# Minibinder against a Bacillaceae serine hydrolase

Target, a serine hydrolase from Bacillaceae: MKKQVLFIHSAGPQGGKQGSSPLIAYLQKSLSEDYHLSCPAMPNPENPSYASWKAILKEKLSELNGNVVLIGHSLGGSVLLKFLSEEACDLSISGLFVMGSPYWGLDKEWFNREFELSNDFSSRVSQITQIYLYQSRNDDVVPFSHFEHYEYKLPHAKTRVFENYGHLFQNDLPELVLDIESTR
Starting design, a minibinder: MKMTKEERRAEILRELEELEAELAENDSKPAEYFIENPLWGKAMNRYLIEQRIAALEEELEEL

In silico complex, binder last:
Amino acid sequence: MKKQVLFIHSAGPQGGKQGSSPLIAYLQKSLSEDYHLSCPAMPNPENPSYASWKAILKEKLSELNGNVVLIGHSLGGSVLLKFLSEEACDLSISGLFVMGSPYWGLDKEWFNREFELSNDFSSRVSQITQIYLYQSRNDDVVPFSHFEHYEYKLPHAKTRVFENYGHLFQNDLPELVLDIESTR
Amino acid sequence: MKMTKEERRAEILRELEELEAELAENDSKPAEYFIENPLWGKAMNRYLIEQRIAALEEELEEL
Repeated sequence: MKKQVLFIHSAGPQGGKQGSSPLIAYLQKSLSEDYHLSCPAMPNPENPSYASWKAILKEKLSELNGNVVLIGHSLGGSVLLKFLSEEACDLSISGLFVMGSPYWGLDKEWFNREFELSNDFSSRVSQITQIYLYQSRNDDVVPFSHFEHYEYKLPHAKTRVFENYGHLFQNDLPELVLDIESTR
Repeated sequence: MKMTKEERRAEILRELEELEAELAENDSKPAEYFIENPLWGKAMNRYLIEQRIAALEEELEEL
């Protein structure tokens, strides 16, 4: 029986070297046959809305059973956290990976009410014992202060900080595979 | 009708010029300009424009 991994991609164009596509390709190559990786195409990635992304996420989660690993890159991580903090989910989440994700509303540059988390979101996801926060210091899209704020809000999360992976995590990332494998 | 490589190249160059103008407009406004209505925040809007530019530049290199 394969462990289910659901990946929610970033906003913007996907494919080739764009968006989350290099990270997804890395995971497809690097995860063993013990894993099934699902990467749904989210609607209107160049003009996303939370409501439309939530609808697809809810549909995809309803198709899964048992323990699952959830991975969100950039906007995808923000969406997963918001969904899990606001919606009922019967699945056992063995790991939640939030990678280079903006903390919406933290500053005026990153304002969009659709993607903002409630002030108490952390208590609503507290049942997820294995949350991982990934950030590269040279990310020129999402300021490091957003990662620091996630770290503050989620003090029990495990963290990985890199120096040179950028916003897209385009290099080989063995730490991600090891961390996924460490979740039950 | 299938567009020739020369025609697609010209189209990409026009689109890049338009996107560079959008980027300049985004950068000329303060973050507060983007808060009202259904507009994206300044940083997200900038990111989306840059990703569209990168995608077109990649296509242009492959023509």

Structures and outcomes here are computed, not measured: each verdict rests on predicted interface scores rather than on any measured affinity.

## A43Y and M44Y

The starting design is the first incumbent. Both changes sit at the beginning of the binder's helix 3. A43 shares a backbone-to-backbone hydrogen bond with the target's E109 and lies against E109 and W110. Its neighbour M44 touches the target's A11, W104 and W110. The variant puts a tyrosine at each position.

It scores far below the incumbent, which stays. The model no longer settles on a placement for the binder, so there are no new contacts to read. Two large rings may simply be too bulky here, though the pair does not show which one matters more.

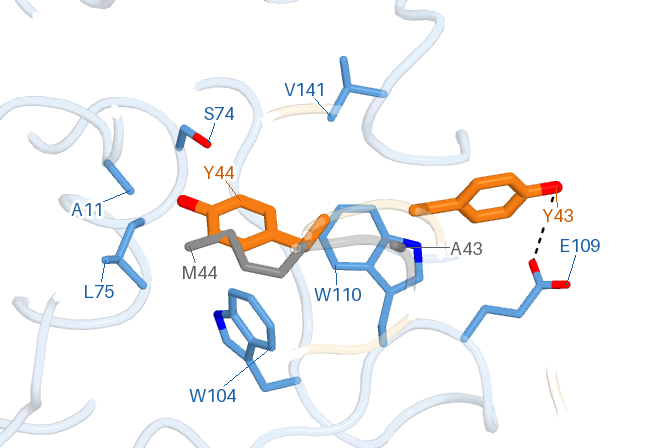
A43Y and M44Y near the target's A11, W104, E109 and W110, with the old side chains in gray, the new ones in orange and target residues in blue. Here and below, any dashes link polar atoms that lie close in one sampled model; some don't hold up in repeat predictions, and the text doesn't count them.

## G41R and E58Y

G41, in the loop before helix 3, shares a backbone-to-backbone hydrogen bond with the target's F111. E58, near the far end of helix 3, lies against the target's K17 and hydrogen-bonds to Q18. The variant makes the first an arginine and the second a tyrosine.

The modelled interaction gets much weaker, and neither change is kept. Again the binder has no reliable predicted position. Tyrosine lacks the negative charge that suits K17, and arginine is far larger than glycine; either could contribute.

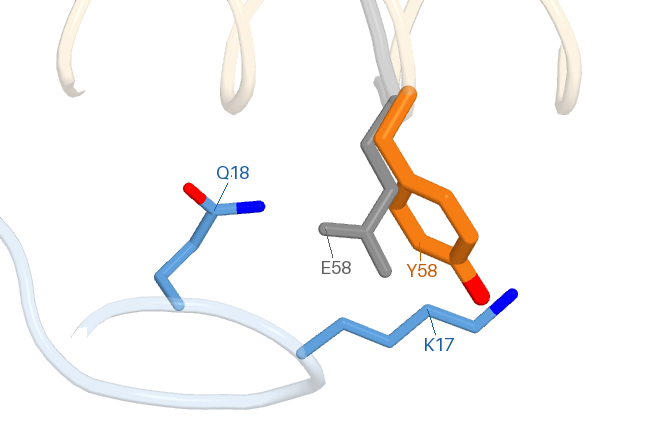
E58Y laid onto the earlier design's pose, beside the target's K17 and Q18.

## L48K and R52M

These two positions are one turn apart on helix 3. L48 touches the target's A11 and E46. R52 forms a salt bridge with E46 and a hydrogen bond to that residue's backbone. The variant places a lysine at 48 and a methionine at 52, moving the positive charge along the helix.

The result is a large drop, and the incumbent remains. With no dependable pose, it is unclear whether K48 ever meets E46. Methionine cannot form a salt bridge, which is a likely part of the loss.

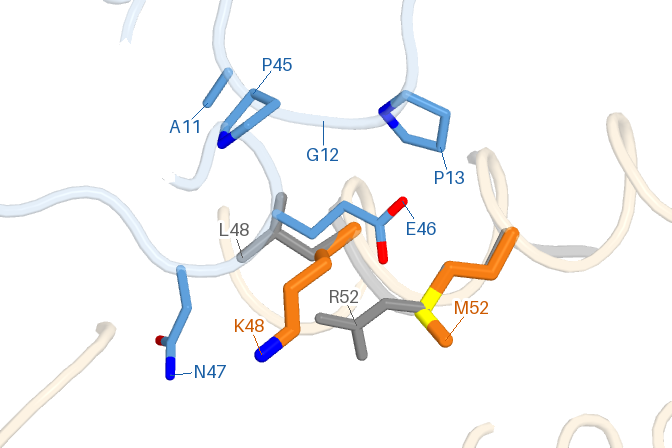
L48K and R52M near the target's A11, P13 and E46.

## L48I and Q51E

Position 48 changes again, this time to an isoleucine of similar size and greasiness. Alongside it, Q51, which rests on the target's P13, becomes a glutamate.

This variant scores above the incumbent and replaces it, so both changes carry forward. I48 keeps the contacts with A11 and E46. E51 stays against P13 and adds a side-chain hydrogen bond to the backbone of the target's G19. That extra bond may explain the gain, but the two changes are not separated.

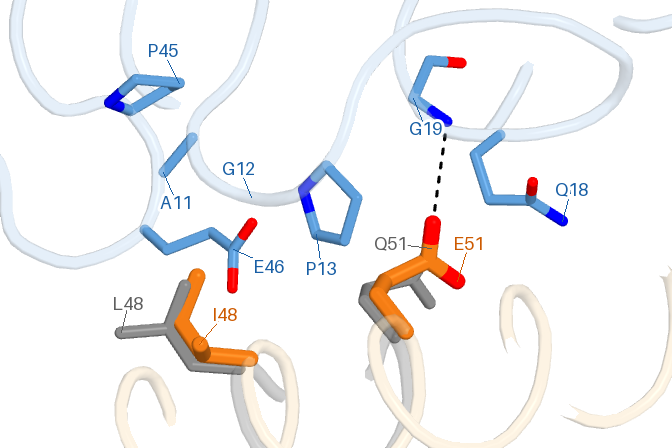
L48I and Q51E near the target's A11, P13, G19 and E46.

## G41S and Y47Q

G41 still has its backbone bond with the target's F111. Y47, on helix 3, lies against the target's V141 and H167. The variant turns the glycine into a serine and the tyrosine into a glutamine.

It falls far short of the incumbent, and both changes are dropped. S41 does gain something: it touches W104 and W110, and its side chain hydrogen-bonds to the backbone of E109. Q47 keeps V141 but loses H167. Elsewhere, K42 loses its backbone bond with E109, E51 its bond to G19 and E58 its bond to Q18. Glutamine has no aromatic ring to offer V141 and H167, a plausible source of trouble.

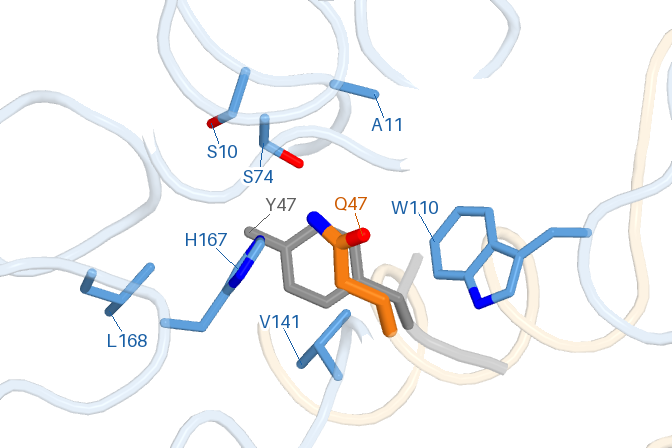
Y47Q beside the target's V141, H167 and L168.

## E32D and I35G

Both residues are on helix 2. E32 forms a salt bridge with the target's K108, and I35 covers the target's F111. The variant shortens the first to aspartate and strips the second to glycine.

The modelled interaction gets weaker, and the incumbent holds. D32 still lies near K108, but the salt bridge is gone, and G35 has no lasting contact with the target. F34 now reaches F111, and N37 and Y47 gain hydrogen bonds to N47 and to the backbone of A11, yet these do not make up the difference. Glycine has no side chain to cover F111, which probably costs something.

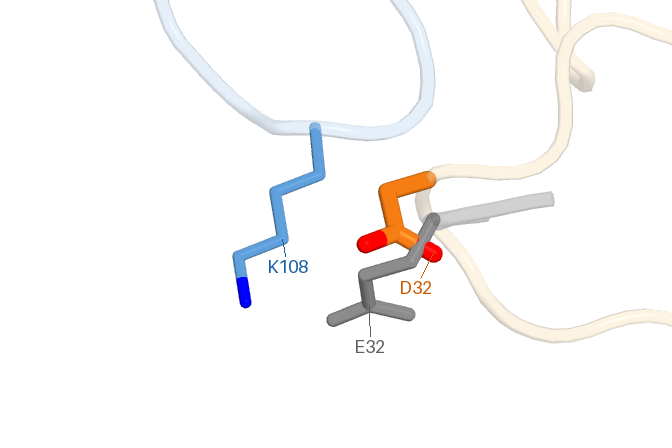
E32D beside the target's K108.

## I48F and R52K

I48 lies against the target's A11 and E46, and R52 holds E46 through its salt bridge and a hydrogen bond to its backbone. The variant enlarges the first to phenylalanine and swaps the second for lysine, which keeps the positive charge.

The variant does far worse than the incumbent and is set aside. The predicted placement is lost once more. Since lysine is still positive, missing charge is not an obvious explanation; the bulk of phenylalanine may be one, but the pairing leaves this open.

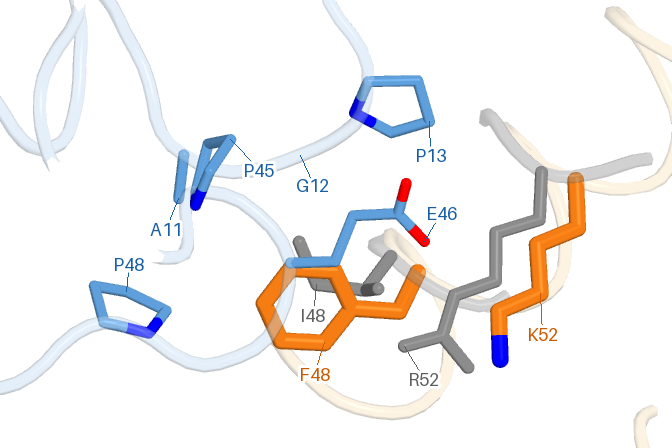
I48F and R52K near the target's A11, P13 and E46.

## E32I and L39M

E32 again starts from its salt bridge with the target's K108. L39, in the loop, hydrogen-bonds to the target's N112 through its own backbone. The variant installs an isoleucine and a methionine.

It scores below the incumbent, so nothing carries over. M39 keeps the backbone bond to N112. I32 finds no stable partner on the target, although nearby I35 picks up K108. An uncharged isoleucine cannot pair with a lysine, which fits the loss.

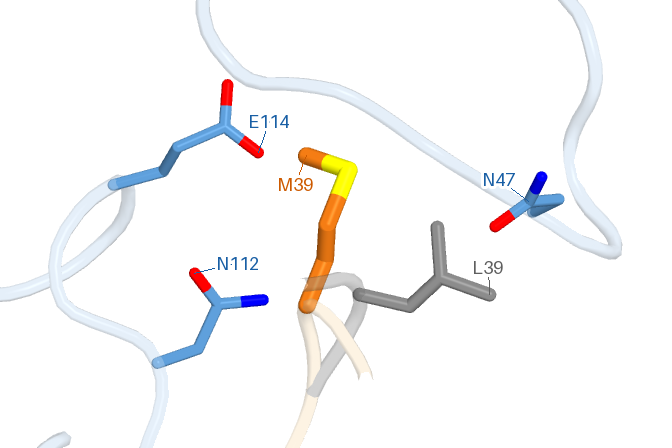
L39M near the target's N47, N112 and E114.

## L39Y and A43V

L39 offers the target's N112 a backbone hydrogen bond, and A43 has its own backbone bond with E109 while touching E109 and W110. The variant makes them a tyrosine and a valine.

The prediction is worse, and the incumbent stays in place. Y39 keeps the bond to N112 and adds contact with N47, while W40 gains W104 and F115. V43 still touches E109 and W110, but its backbone bond is gone, as are those of G41 with F111 and K42 with E109. Valine's extra bulk may disturb this close backbone pairing.

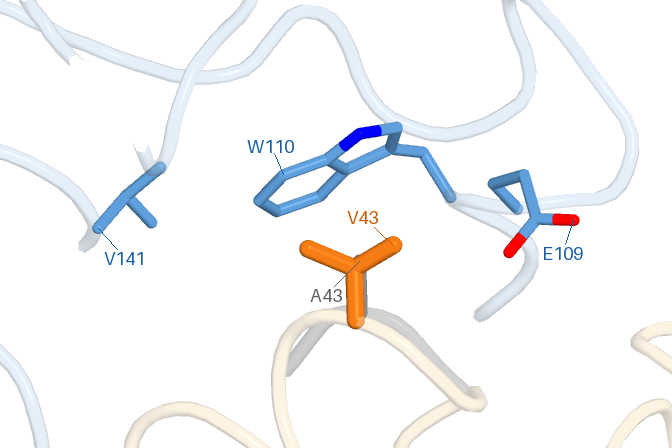
A43V beside the target's E109, W110 and V141.

## E32W and L39N

The same helix 2 glutamate, paired with the target's K108, now becomes a tryptophan. L39, bonded through its backbone to N112, becomes an asparagine.

This variant also ranks below the incumbent, which is retained. N39 preserves the backbone bond, whereas W32 makes no steady contact with the target. As with isoleucine, the negative charge facing K108 is missing, and that is the simplest reading.

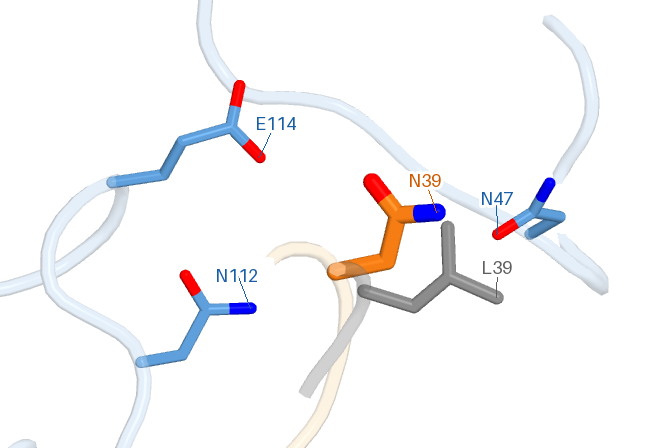
L39N near the target's N47, N112 and E114.

## W40Q and A55L

W40, in the loop, touches the target's N47 and N112. A55, on helix 3, has a small contact with Q18. The variant trades the tryptophan for a glutamine and lengthens the alanine to leucine.

The modelled interaction gets stronger, and both changes join the new incumbent. Q40 hydrogen-bonds to N47 and to the backbone of P48. L55 reaches P13 and G15 as well as Q18. I48 also gains G12, and A54 gains Q18, while G41 loses its backbone bond with F111. Leucine's larger greasy surface probably helps, but the share due to each change is unknown.

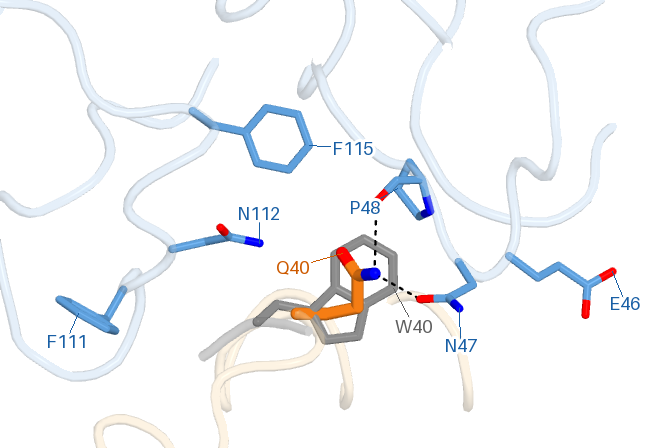
W40Q near the target's N47, P48 and N112.

## G41A and A43G

G41 now only grazes the target's E109 and F111. A43 keeps its backbone bond with E109 and its contact with W110. The variant moves a methyl group, in effect, from position 43 to position 41.

It scores above the incumbent and takes its place with both changes. A41 touches W104 and W110, while G43 keeps the backbone bond with E109. I35 gains K108, M44 gains P48 and Y47 gains L168. Q40 loses its hydrogen bonds to N47 and P48, so the gain comes despite a cost. Alanine's small nonpolar side chain suits the two tryptophans, a likely contributor.

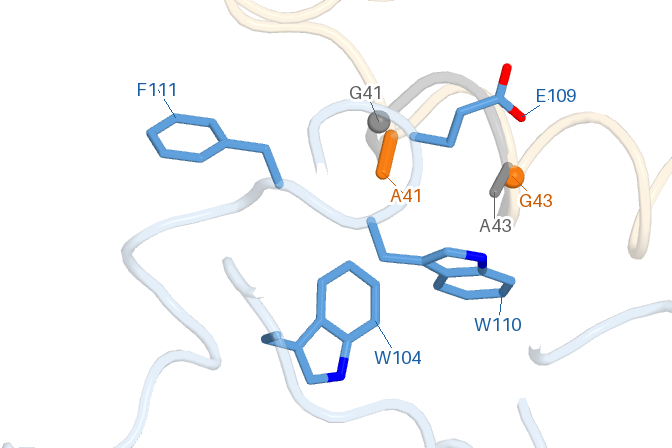
G41A and A43G near the target's W104, E109, W110 and F111.

## A31G and I35Q

On helix 2, A31 touches the target's K108 and E109, and I35 lies against K108 and F111. The variant replaces them with a glycine and a glutamine.

The predicted interface is much weaker, and the incumbent is unchanged. G31 has only a light touch on K108, and Q35 keeps F111 but not K108. Q40 regains its bonds to N47 and P48, and R46 forms a salt bridge with E109, but I48 loses A11, and both E51 and A54 lose Q18. Polar glutamine is a poorer match for F111 than isoleucine, which may matter here.

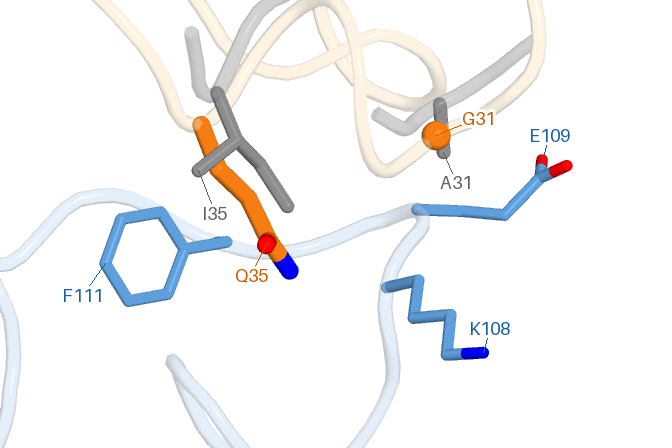
A31G and I35Q near the target's K108, E109 and F111.

## Y47E and L55F

Y47 touches the target's V141, H167 and L168, and L55 lies against P13, G15 and Q18. The variant puts a glutamate at 47 and a phenylalanine at 55.

A large loss follows, and neither change survives. The model gives no trustworthy pose. A charged side chain is a poor match for V141 and L168, so Y47E is a reasonable suspect, though L55F is not cleared.

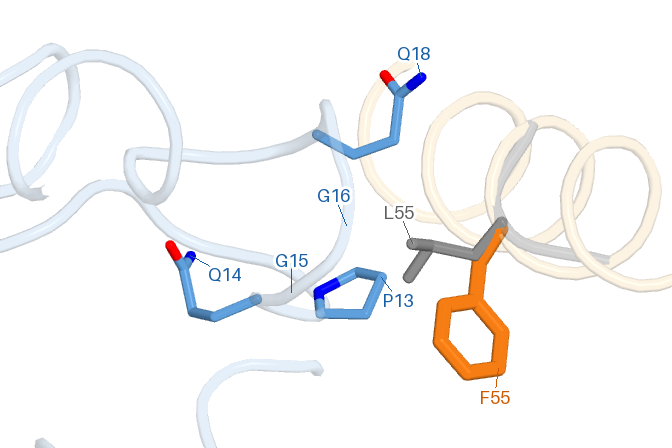
L55F laid onto the earlier design's pose, near the target's P13, G15 and Q18.

## A41T and R52Y

A41 touches the target's W104 and W110. R52 lies against P13 and E46 and forms a salt bridge with E46. The variant introduces a threonine and a tyrosine.

It lands far below the incumbent, which remains. T41 keeps both tryptophans, and Y52 keeps P13 and E46 but not the salt bridge. E51 and A54 lose Q18, and L55 loses P13. The missing positive charge opposite E46 is the likeliest reason visible in the contacts.

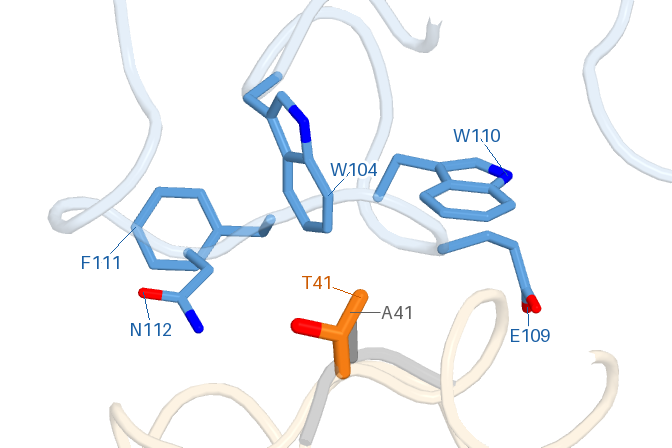
A41T beside the target's W104, E109 and W110.

## Q40M and M44V

Q40 sits lightly against the target's E46, N47 and P48. M44 touches A11, P48, W104 and W110. The variant makes the first a methionine and the second a valine.

The modelled interaction weakens greatly, and the incumbent stands. No confident placement is predicted. Valine is shorter than methionine and may not fill the space between the same residues, but the effect of Q40M cannot be told apart.

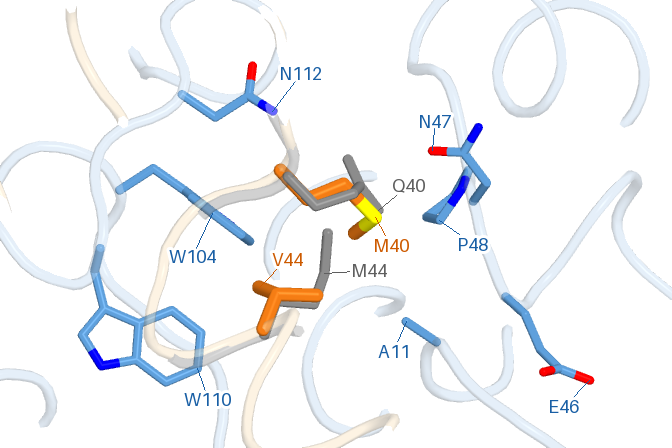
Q40M and M44V near the target's A11, N47, P48, W104 and W110.

## The final design

The best design is the variant that brought in G41A and A43G, on top of L48I, Q51E, W40Q and A55L. It scores far above the starting design, with a confident predicted interface.

Final design: MKMTKEERRAEILRELEELEAELAENDSKPAEYFIENPLQAKGMNRYIIEERIALLEEELEEL

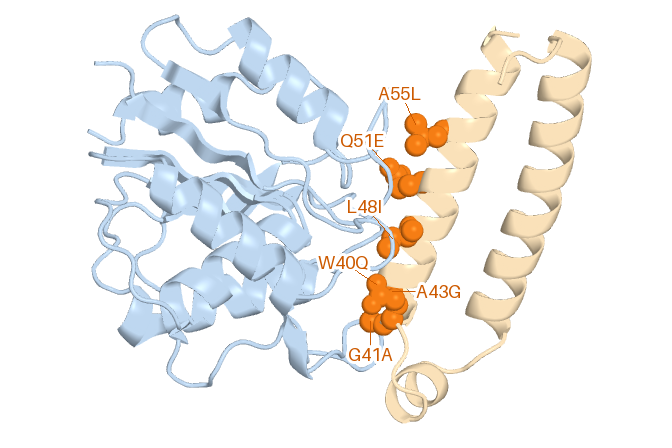
The whole complex, with the target in pale blue, the binder in pale orange and the side chains that differ from the start as orange spheres.

## What this target wants from a binder

The predictions favor a greasy centre on helix 3. Position 44 wants a methionine against the target's A11, P48, W104 and W110; variants with tyrosine or valine there lose heavily. Position 48 accepts leucine or isoleucine, while lysine and phenylalanine appear only in failing pairs. Position 47 favors tyrosine beside V141, H167 and L168, over glutamine or glutamate. Leucine at 55 is in a winning pair, and phenylalanine in a losing one.

Charge matters around that centre. Arginine at 52 faces E46, and every variant that replaces it loses, even with lysine. Glutamate at 32 faces K108, and aspartate, isoleucine and tryptophan all come with losses. Glutamates at 51 and 58 suit the stretch from K17 to G19.

Where the backbone runs close to E109, small residues are favored: alanine or glycine at 43, not valine or tyrosine. Position 41 accepts glycine or alanine; serine, threonine and arginine sit in losing pairs, although serine and threonine still touch the tryptophans. On helix 2, isoleucine at 35 covers F111 better than glycine or glutamine appears to.

Things to avoid are bulk near E109, lost charge opposite E46 or K108, and polar or charged side chains facing V141. Because every variant changes two positions at once, these are leanings for each position, not isolated effects.